# Shaping a minibinder against a DUF1844 domain

A phenylalanine sits on a loop of the target, a bacterial DUF1844 domain-containing protein, next to a stretch of helical surface rich in methionine, glutamine and asparagine. A helical minibinder of 76 residues is modelled across both features.

Target sequence: MVEEKMSQSEMQFIQFVSMLSNSAMQHLGKFINPVTGKIEKSLEAAKATIDLLAMFKEKTKNNLTRREEETLNNSLANLQLNYADEAKREEEKPKGETKKSP

Starting binder sequence: SKLSKNFMLDQFETAREMAKDVAPDDEEAKRVERKIESLFDKLENADEEEEFIIYTEIFFEMQKMFEILYKILKNS

Predicted complex (target, then binder):
Amino acid sequence: MVEEKMSQSEMQFIQFVSMLSNSAMQHLGKFINPVTGKIEKSLEAAKATIDLLAMFKEKTKNNLTRREEETLNNSLANLQLNYADEAKREEEKPKGETKKSP
Amino acid sequence: SKLSKNFMLDQFETAREMAKDVAPDDEEAKRVERKIESLFDKLENADEEEEFIIYTEIFFEMQKMFEILYKILKNS
């Protein structure tokens, strides 16, 4: 059992989840894209990234450490809340624009 | 916003726990952790434009933390 020490694999998995989750937030227009320095909103791209993480959860079922599982589950929950919030803003925004209301 | 802040706080808590497990005495990791804490303090009074800049800075410091911890694990 390797439950006593964090492995390199566990570190890489968590970092990967973090990077994908931040990418989804960037596509929700909640974070700036650090490469371009711009807000590049795409709910379609955000949804695709969230779906990708959900697929990773399914494919890794019963094969994750406790920390890996908690990190992935928490990231998905946070992303789904942020997605729903932004999707609601899209329904309520003025016609033809994507900017946020105050 | 609150949801954006909670998202980033959750990631930081995870990174903090990992740093405690992997390198509790590493000075560079401690410095990065304190920098991230300072950035969260700045968020309390930030306007919307400042929030985007601060979140970007937190993101880069988080990547730096992960790199430090990975390097330590690889060498141990």

All structures here are computed, and every effect on binding comes from calculation rather than experiment.

The loop phenylalanine is the target's F31. The binder meets it with its first and third helices, which also reach along the helical surface to the target's M11. Every substitution is made in the binder and compared with the running best, initially the starting design.

## Trial 1: F52Q

F52, on the binder's third helix, lies against the target's loop residues K30, F31, I32 and I39. Is F52Q likely to strengthen binding? Yes, likely, and it becomes the running best.

Glutamine keeps the I39 contact and hydrogen-bonds to the target's G29 backbone. Binder T56 and S4 gain hydrogen bonds to target I32 and N82, while binder F7 leaves F31. The loop's backbone probably offers a polar partner that phenylalanine cannot use.

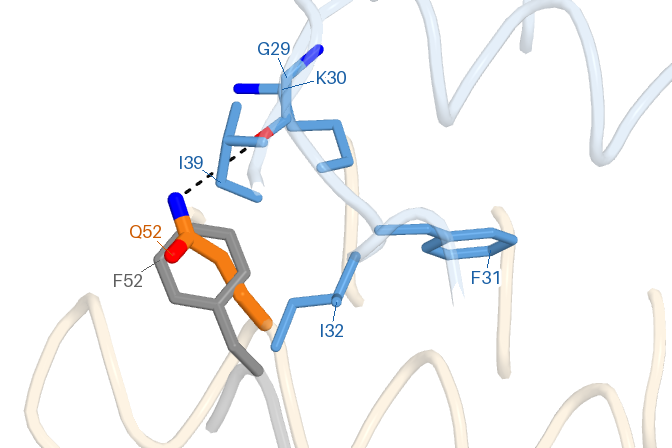
F52Q, with the old side chain gray, the new one orange, and target G29, K30, F31, I32 and I39 blue. The close-ups each come from a single predicted structure, whose polar contacts are dashed; the text counts only contacts that most of the models share.

## Trial 2: L73H

Near the end of the third helix, L73 touches target Q8 and M11 and bonds to Q8 through its backbone. Is L73H harmful or helpful? Neither, apparently, in the prediction, so leucine stays.

Histidine touches target S7, Q8 and M11 and hydrogen-bonds to the M6 backbone. The old backbone bond goes and binder L69 leaves M11, so gains and losses may cancel.

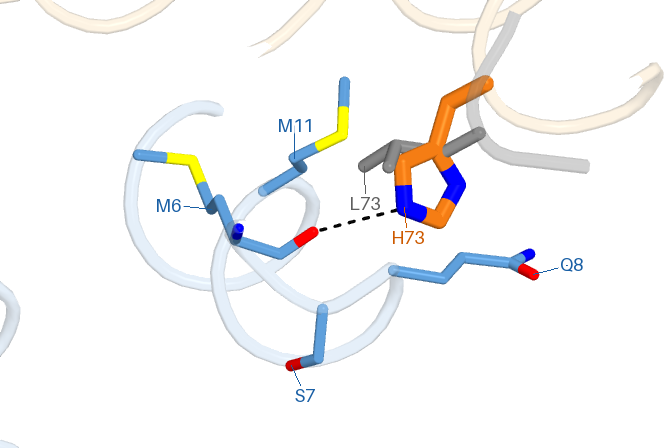
L73H beside target M6, S7, Q8 and M11.

## Trial 3: D10S, E33I, Y55F and Y70F

Binder D10 only grazes target N74 and N78, and E33 has no lasting contact. Y55 rests on target F31, and Y70 on Q8, M11 and Q12. With these substitutions, is predicted binding tightened or loosened? Tightened, by the look of it, and all four are carried forward.

F55 adds target K30, and F70 trades Q8 for Q15, while S10 and I33 remain peripheral. Removing the tyrosine hydroxyls may let the rings settle better, but no single substitution can take the credit.

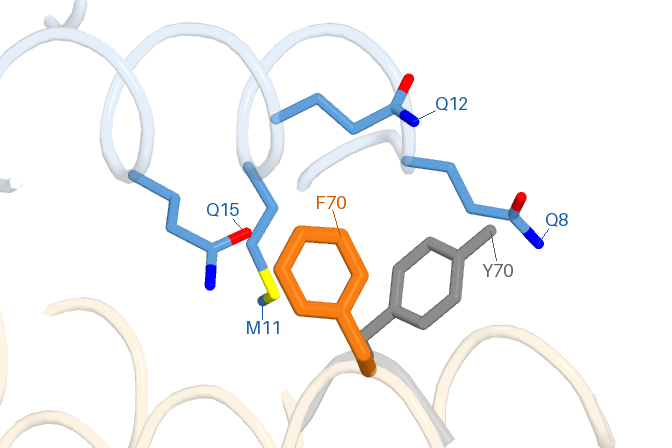
Y70F among target Q8, M11, Q12 and Q15.

## Trial 4: M8L

M8, on the binder's first helix, touches target F31. Which is predicted to bind more tightly, the M8L variant or the running best? The running best, by a wide margin, so methionine stays.

Leucine still touches F31, and binder F7 regains it, while binder F55 loses target K30. These shifts hardly explain so large a drop. Perhaps a flexible, unbranched side chain fits here better than a branched one.

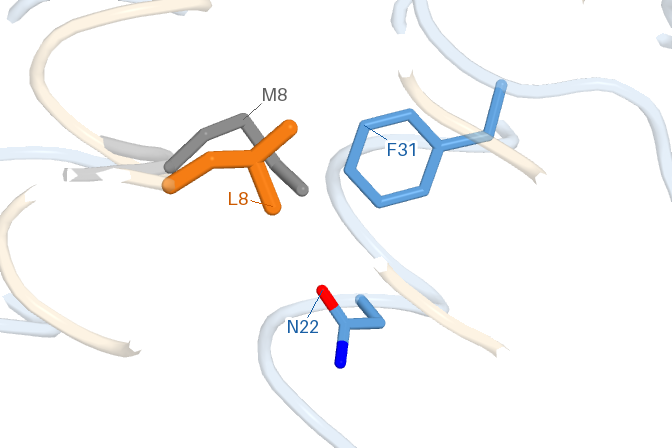
M8L near target N22 and F31.

## Trial 5: L73H

In the present running best, L73 still touches target Q8 and M11 but lacks its backbone hydrogen bond. Is L73H likely to strengthen binding in this setting? Yes, likely, and histidine joins the running best.

It again bonds to the target's M6 backbone and touches S7, Q8 and M11, while binder V22 moves from M6 to M11. This time there is no backbone bond to give up, which may explain the difference from trial 2. A substitution's value can depend on its surroundings.

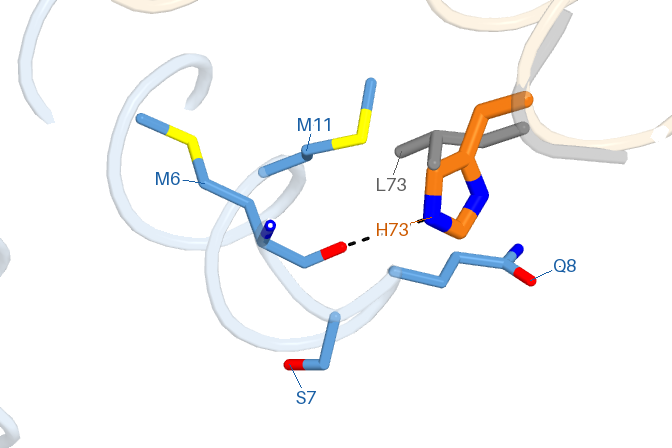
L73H with target M6, S7, Q8 and M11.

## Trial 6: F55V

Binder F55 lies against target K30 and F31. Is F55V harmful or helpful? Harmful, apparently, with a large predicted loss, and it is dropped.

Valine touches only F31, and binder S4 loses a hydrogen bond to target N82. The short side chain probably cannot cover the loop as an aromatic ring does.

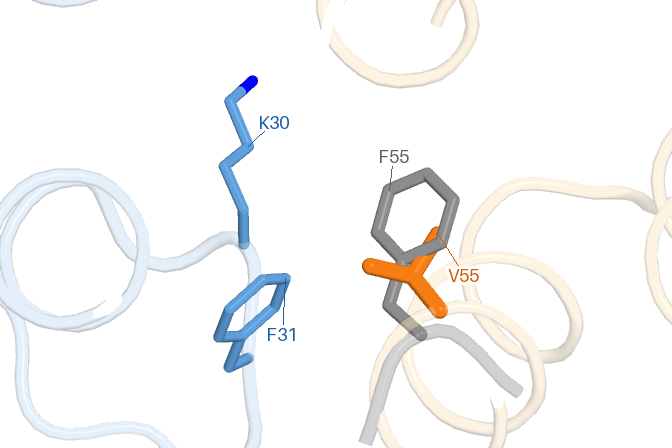
F55V against target K30 and F31.

## Trial 7: T56H

Binder T56 touches target I32 and hydrogen-bonds to its backbone. With T56H, is modelled binding tightened or loosened? Loosened, by the look of it, so threonine remains.

Histidine gives up I32 for target P34, which binder F60 no longer touches. Binder Q52 picks up a backbone bond to I32, seemingly without making up the loss. A small hydroxyl-bearing side chain appears better suited to this close approach.

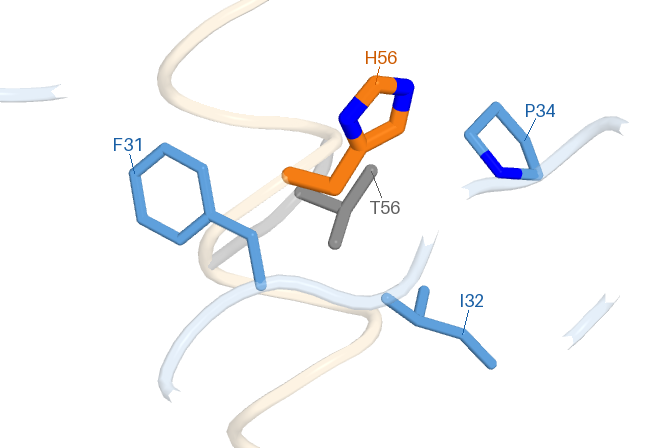
T56H alongside target F31, I32 and P34.

## Trial 8: Q11R

On the first helix, binder Q11 hydrogen-bonds to target S18. Which is expected to bind more tightly, the Q11R variant or the running best? The running best, which keeps its glutamine.

Arginine retains the S18 bond and adds one to target S75, so the contacts do not explain the decline. One possibility is the cost of tucking a charge among neutral partners.

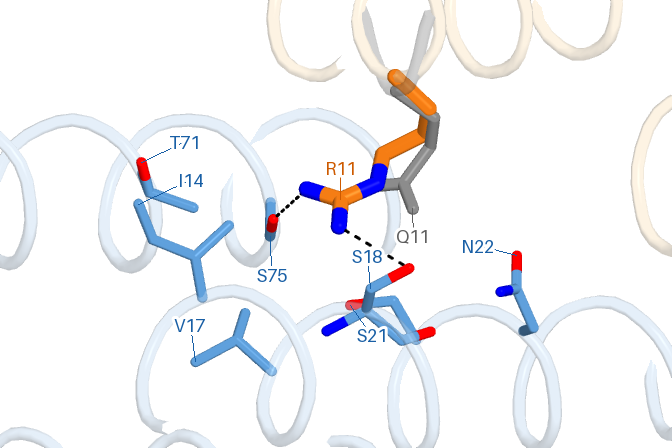
Q11R amid target I14, V17, S18, S21, N22, T71 and S75.

## Trial 9: H73K

Binder H73 bonds to the target's M6 backbone and touches S7, Q8 and M11. Is H73K likely to strengthen binding? No, it is probably neutral, and histidine is kept.

Lysine loses Q8 but preserves the rest, including the bond to M6. Donating that hydrogen bond may matter more than having a ring.

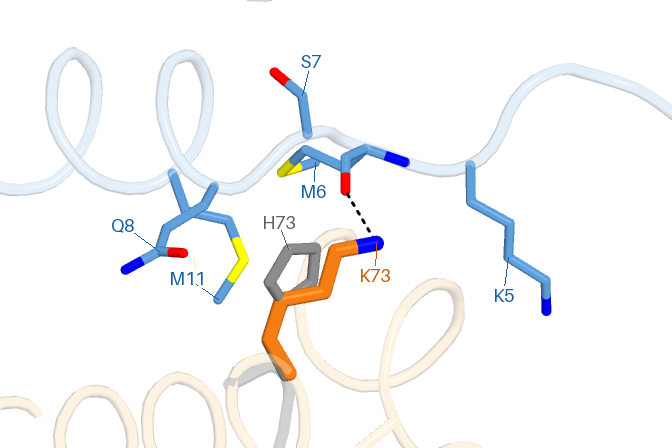
H73K near target K5, M6, S7, Q8 and M11.

## Trial 10: L3F, T14Y, T56I and F70W

Binder L3 touches target L81 and D85 and bonds through its backbone to N82, while T14 skims I14 and T71. T56 bonds to the target's I32 backbone, and F70 meets M11, Q12 and Q15. Is this set harmful or helpful? Harmful, apparently: the prediction is far worse, and the set is discarded.

The binder can no longer be placed reliably, so its new contacts are unknown. Added bulk and the loss of the T56 hydroxyl are plausible causes that cannot be separated.

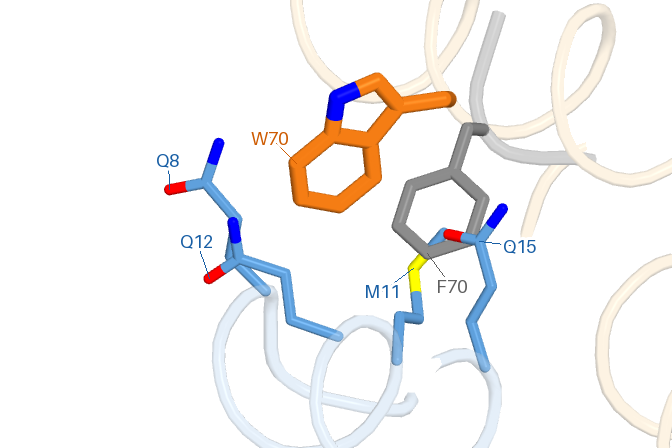
F70W with target Q8, M11, Q12 and Q15.

## Trial 11: K2E, K20E, D41E and Q52L

Binder K2, K20 and D41 have no persistent target partners, while Q52 bonds to the target's G29 backbone and touches I39. With these substitutions, is computed binding tightened or loosened? Loosened, by the look of it, and none is kept.

L52 touches target K30, F31, I32 and I39 but cannot make the G29 bond. Binder E48 also loses a salt bridge to target R89. The missing bond fits trial 1, though the added negative charge could contribute.

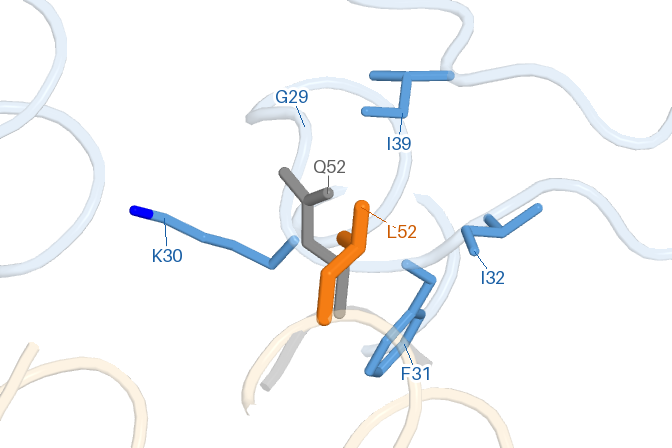
Q52L beside target G29, K30, F31, I32 and I39.

## Trial 12: D21E

Binder D21 touches target K5 and hydrogen-bonds to the M6 backbone. Which is predicted to bind more tightly, the D21E variant or the running best? Neither; they look equivalent, and aspartate stays.

The longer glutamate leaves those partners for a salt bridge with target R67, seemingly an even exchange.

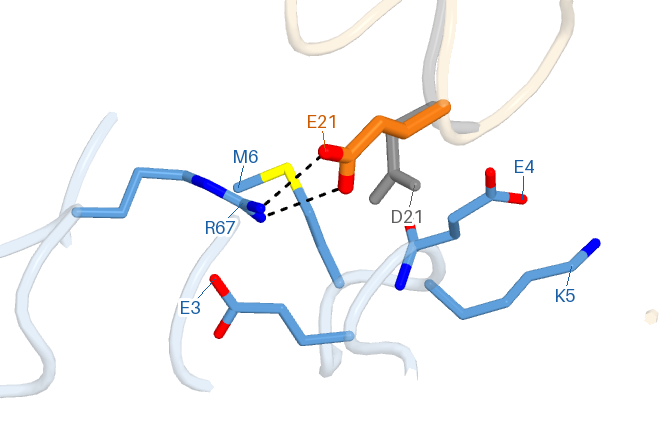
D21E with target E3, E4, K5, M6 and R67.

## Trial 13: F7M, Q11H, E17G and L69I

Binder F7 nestles among target S21, N22, M25, N78 and L79, and Q11 bonds to S18. E17 and L69 only brush target R67 and M11, respectively. Is this combination likely to strengthen binding? No, it probably weakens it, and the running best stands.

M7 loses S21 and N22 but gains S75, H11 switches its bond to N22, and G17 and I69 stay marginal. Binder D21 also leaves target K5 and M6. Losing the ring may matter, as may glycine's tendency to destabilize a helix, but neither is tested alone.

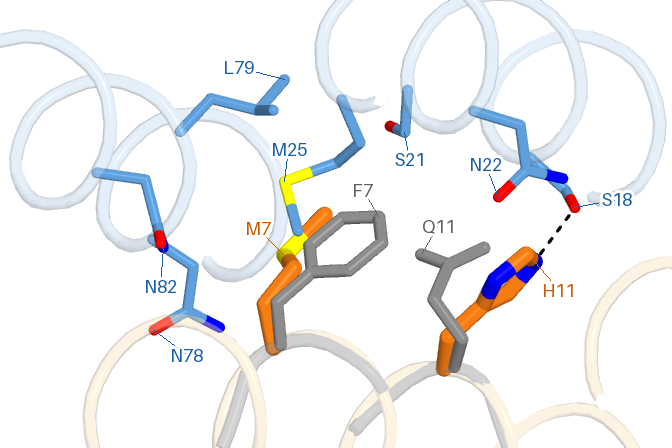
F7M and Q11H among target S18, S21, N22, M25, N78, L79 and N82.

## Trial 14: Q52F

Binder Q52 bonds to the target's G29 backbone and touches I39. Is Q52F harmful or helpful? Harmful, apparently, with a steep predicted drop, so glutamine remains.

Phenylalanine touches target K30, I32 and I39 but forfeits the G29 bond. The salt bridge from binder E48 to target R89 goes, as does the contact of binder F55 with K30. This isolated reversal supports a preference for a hydrogen-bond donor here.

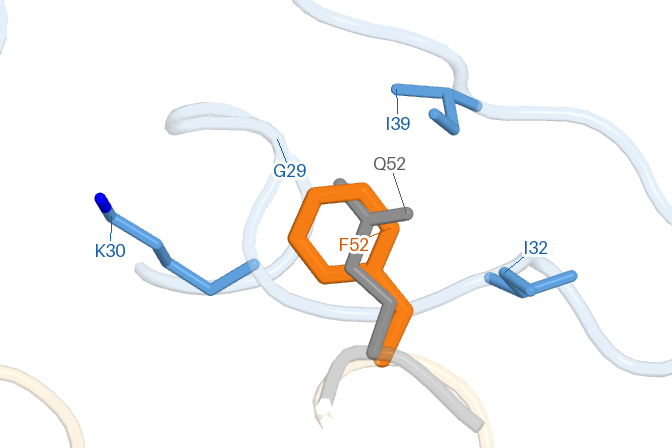
Q52F against target G29, K30, I32 and I39.

## Trial 15: L3Y, Q52E, L69I and H73D

Binder L3 meets target L81, N82 and D85, and L69 grazes M11. Q52 and H73 bond to the target backbone at G29 and M6, respectively. With these substitutions, is predicted binding tightened or loosened? Greatly loosened, by the look of it, and all are dropped.

Y3 keeps leucine's partners and I69 remains marginal. E52 retains only target I39, and D73 only M11. Charged carboxylates cannot donate hydrogen bonds to backbone carbonyls, a likely explanation, although the blame cannot be apportioned.

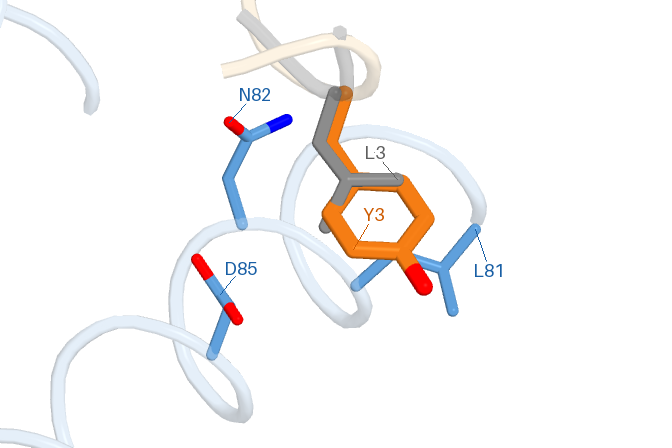
L3Y beside target L81, N82 and D85.

## Trial 16: N6G, Q52R, F60L and F66L

Binder N6 skims target N78, Q52 bonds to G29, F60 rests on P34, and F66 lies against Q15 and S18. Which is expected to bind more tightly, this variant or the running best? Neither; they look equivalent, so nothing is carried forward.

R52 preserves the G29 bond and adds target F31 and I32. L60 keeps P34, L66 only brushes Q15, and G6 stays peripheral. Arginine seems an acceptable donor, though gains and losses could be masking each other.

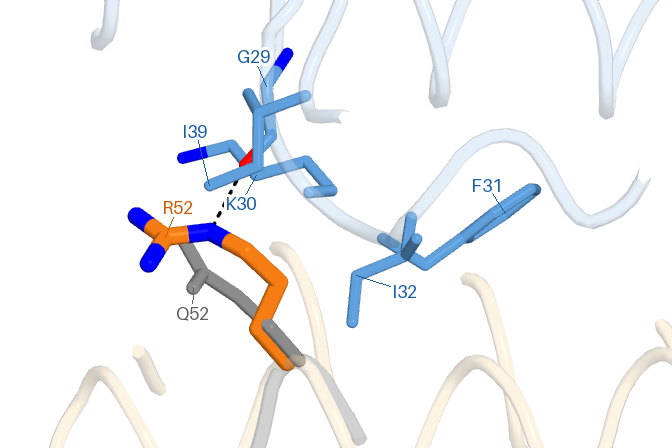
Q52R with target G29, K30, F31, I32 and I39.

## What this target wants from a binder

The best design overall comes from trial 5 and carries D10S, E33I, F52Q, Y55F, Y70F and L73H. Its interface is modelled with confidence, and it is predicted to bind far better than the starting design.

Final binder sequence: SKLSKNFMLSQFETAREMAKDVAPDDEEAKRVIRKIESLFDKLENADEEEEQIIFTEIFFEMQKMFEILFKIHKNS

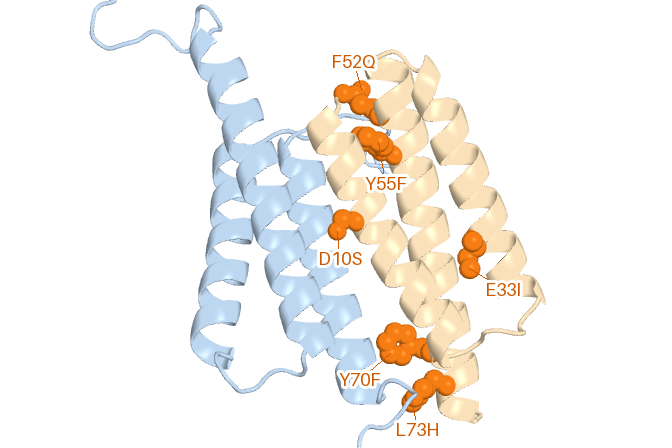
The final complex, with the target pale blue, the binder pale orange and the side chains changed from the start as orange spheres.

At the target's F31 loop, the predictions favor nonpolar cover combined with hydrogen bonds to the backbone. Binder M8 and an aromatic ring at 55 provide the cover, while a donor such as glutamine at 52 and the small T56 reach target G29 and I32. At the other end, histidine or lysine at binder position 73 bonds to the target's M6 backbone.

Along the target's helices, the favored design keeps a neutral Q11 facing target S18, and either acid serves at binder position 21. Binder F7, F66 and F70 add broad contact, though none is tested alone.

The predictions argue against leucine at 8, valine at 55, histidine at 56, arginine at 11 and phenylalanine at 52. With less certainty, they also disfavor leucine at 52, acids at 52 and 73, and several bulky additions at once.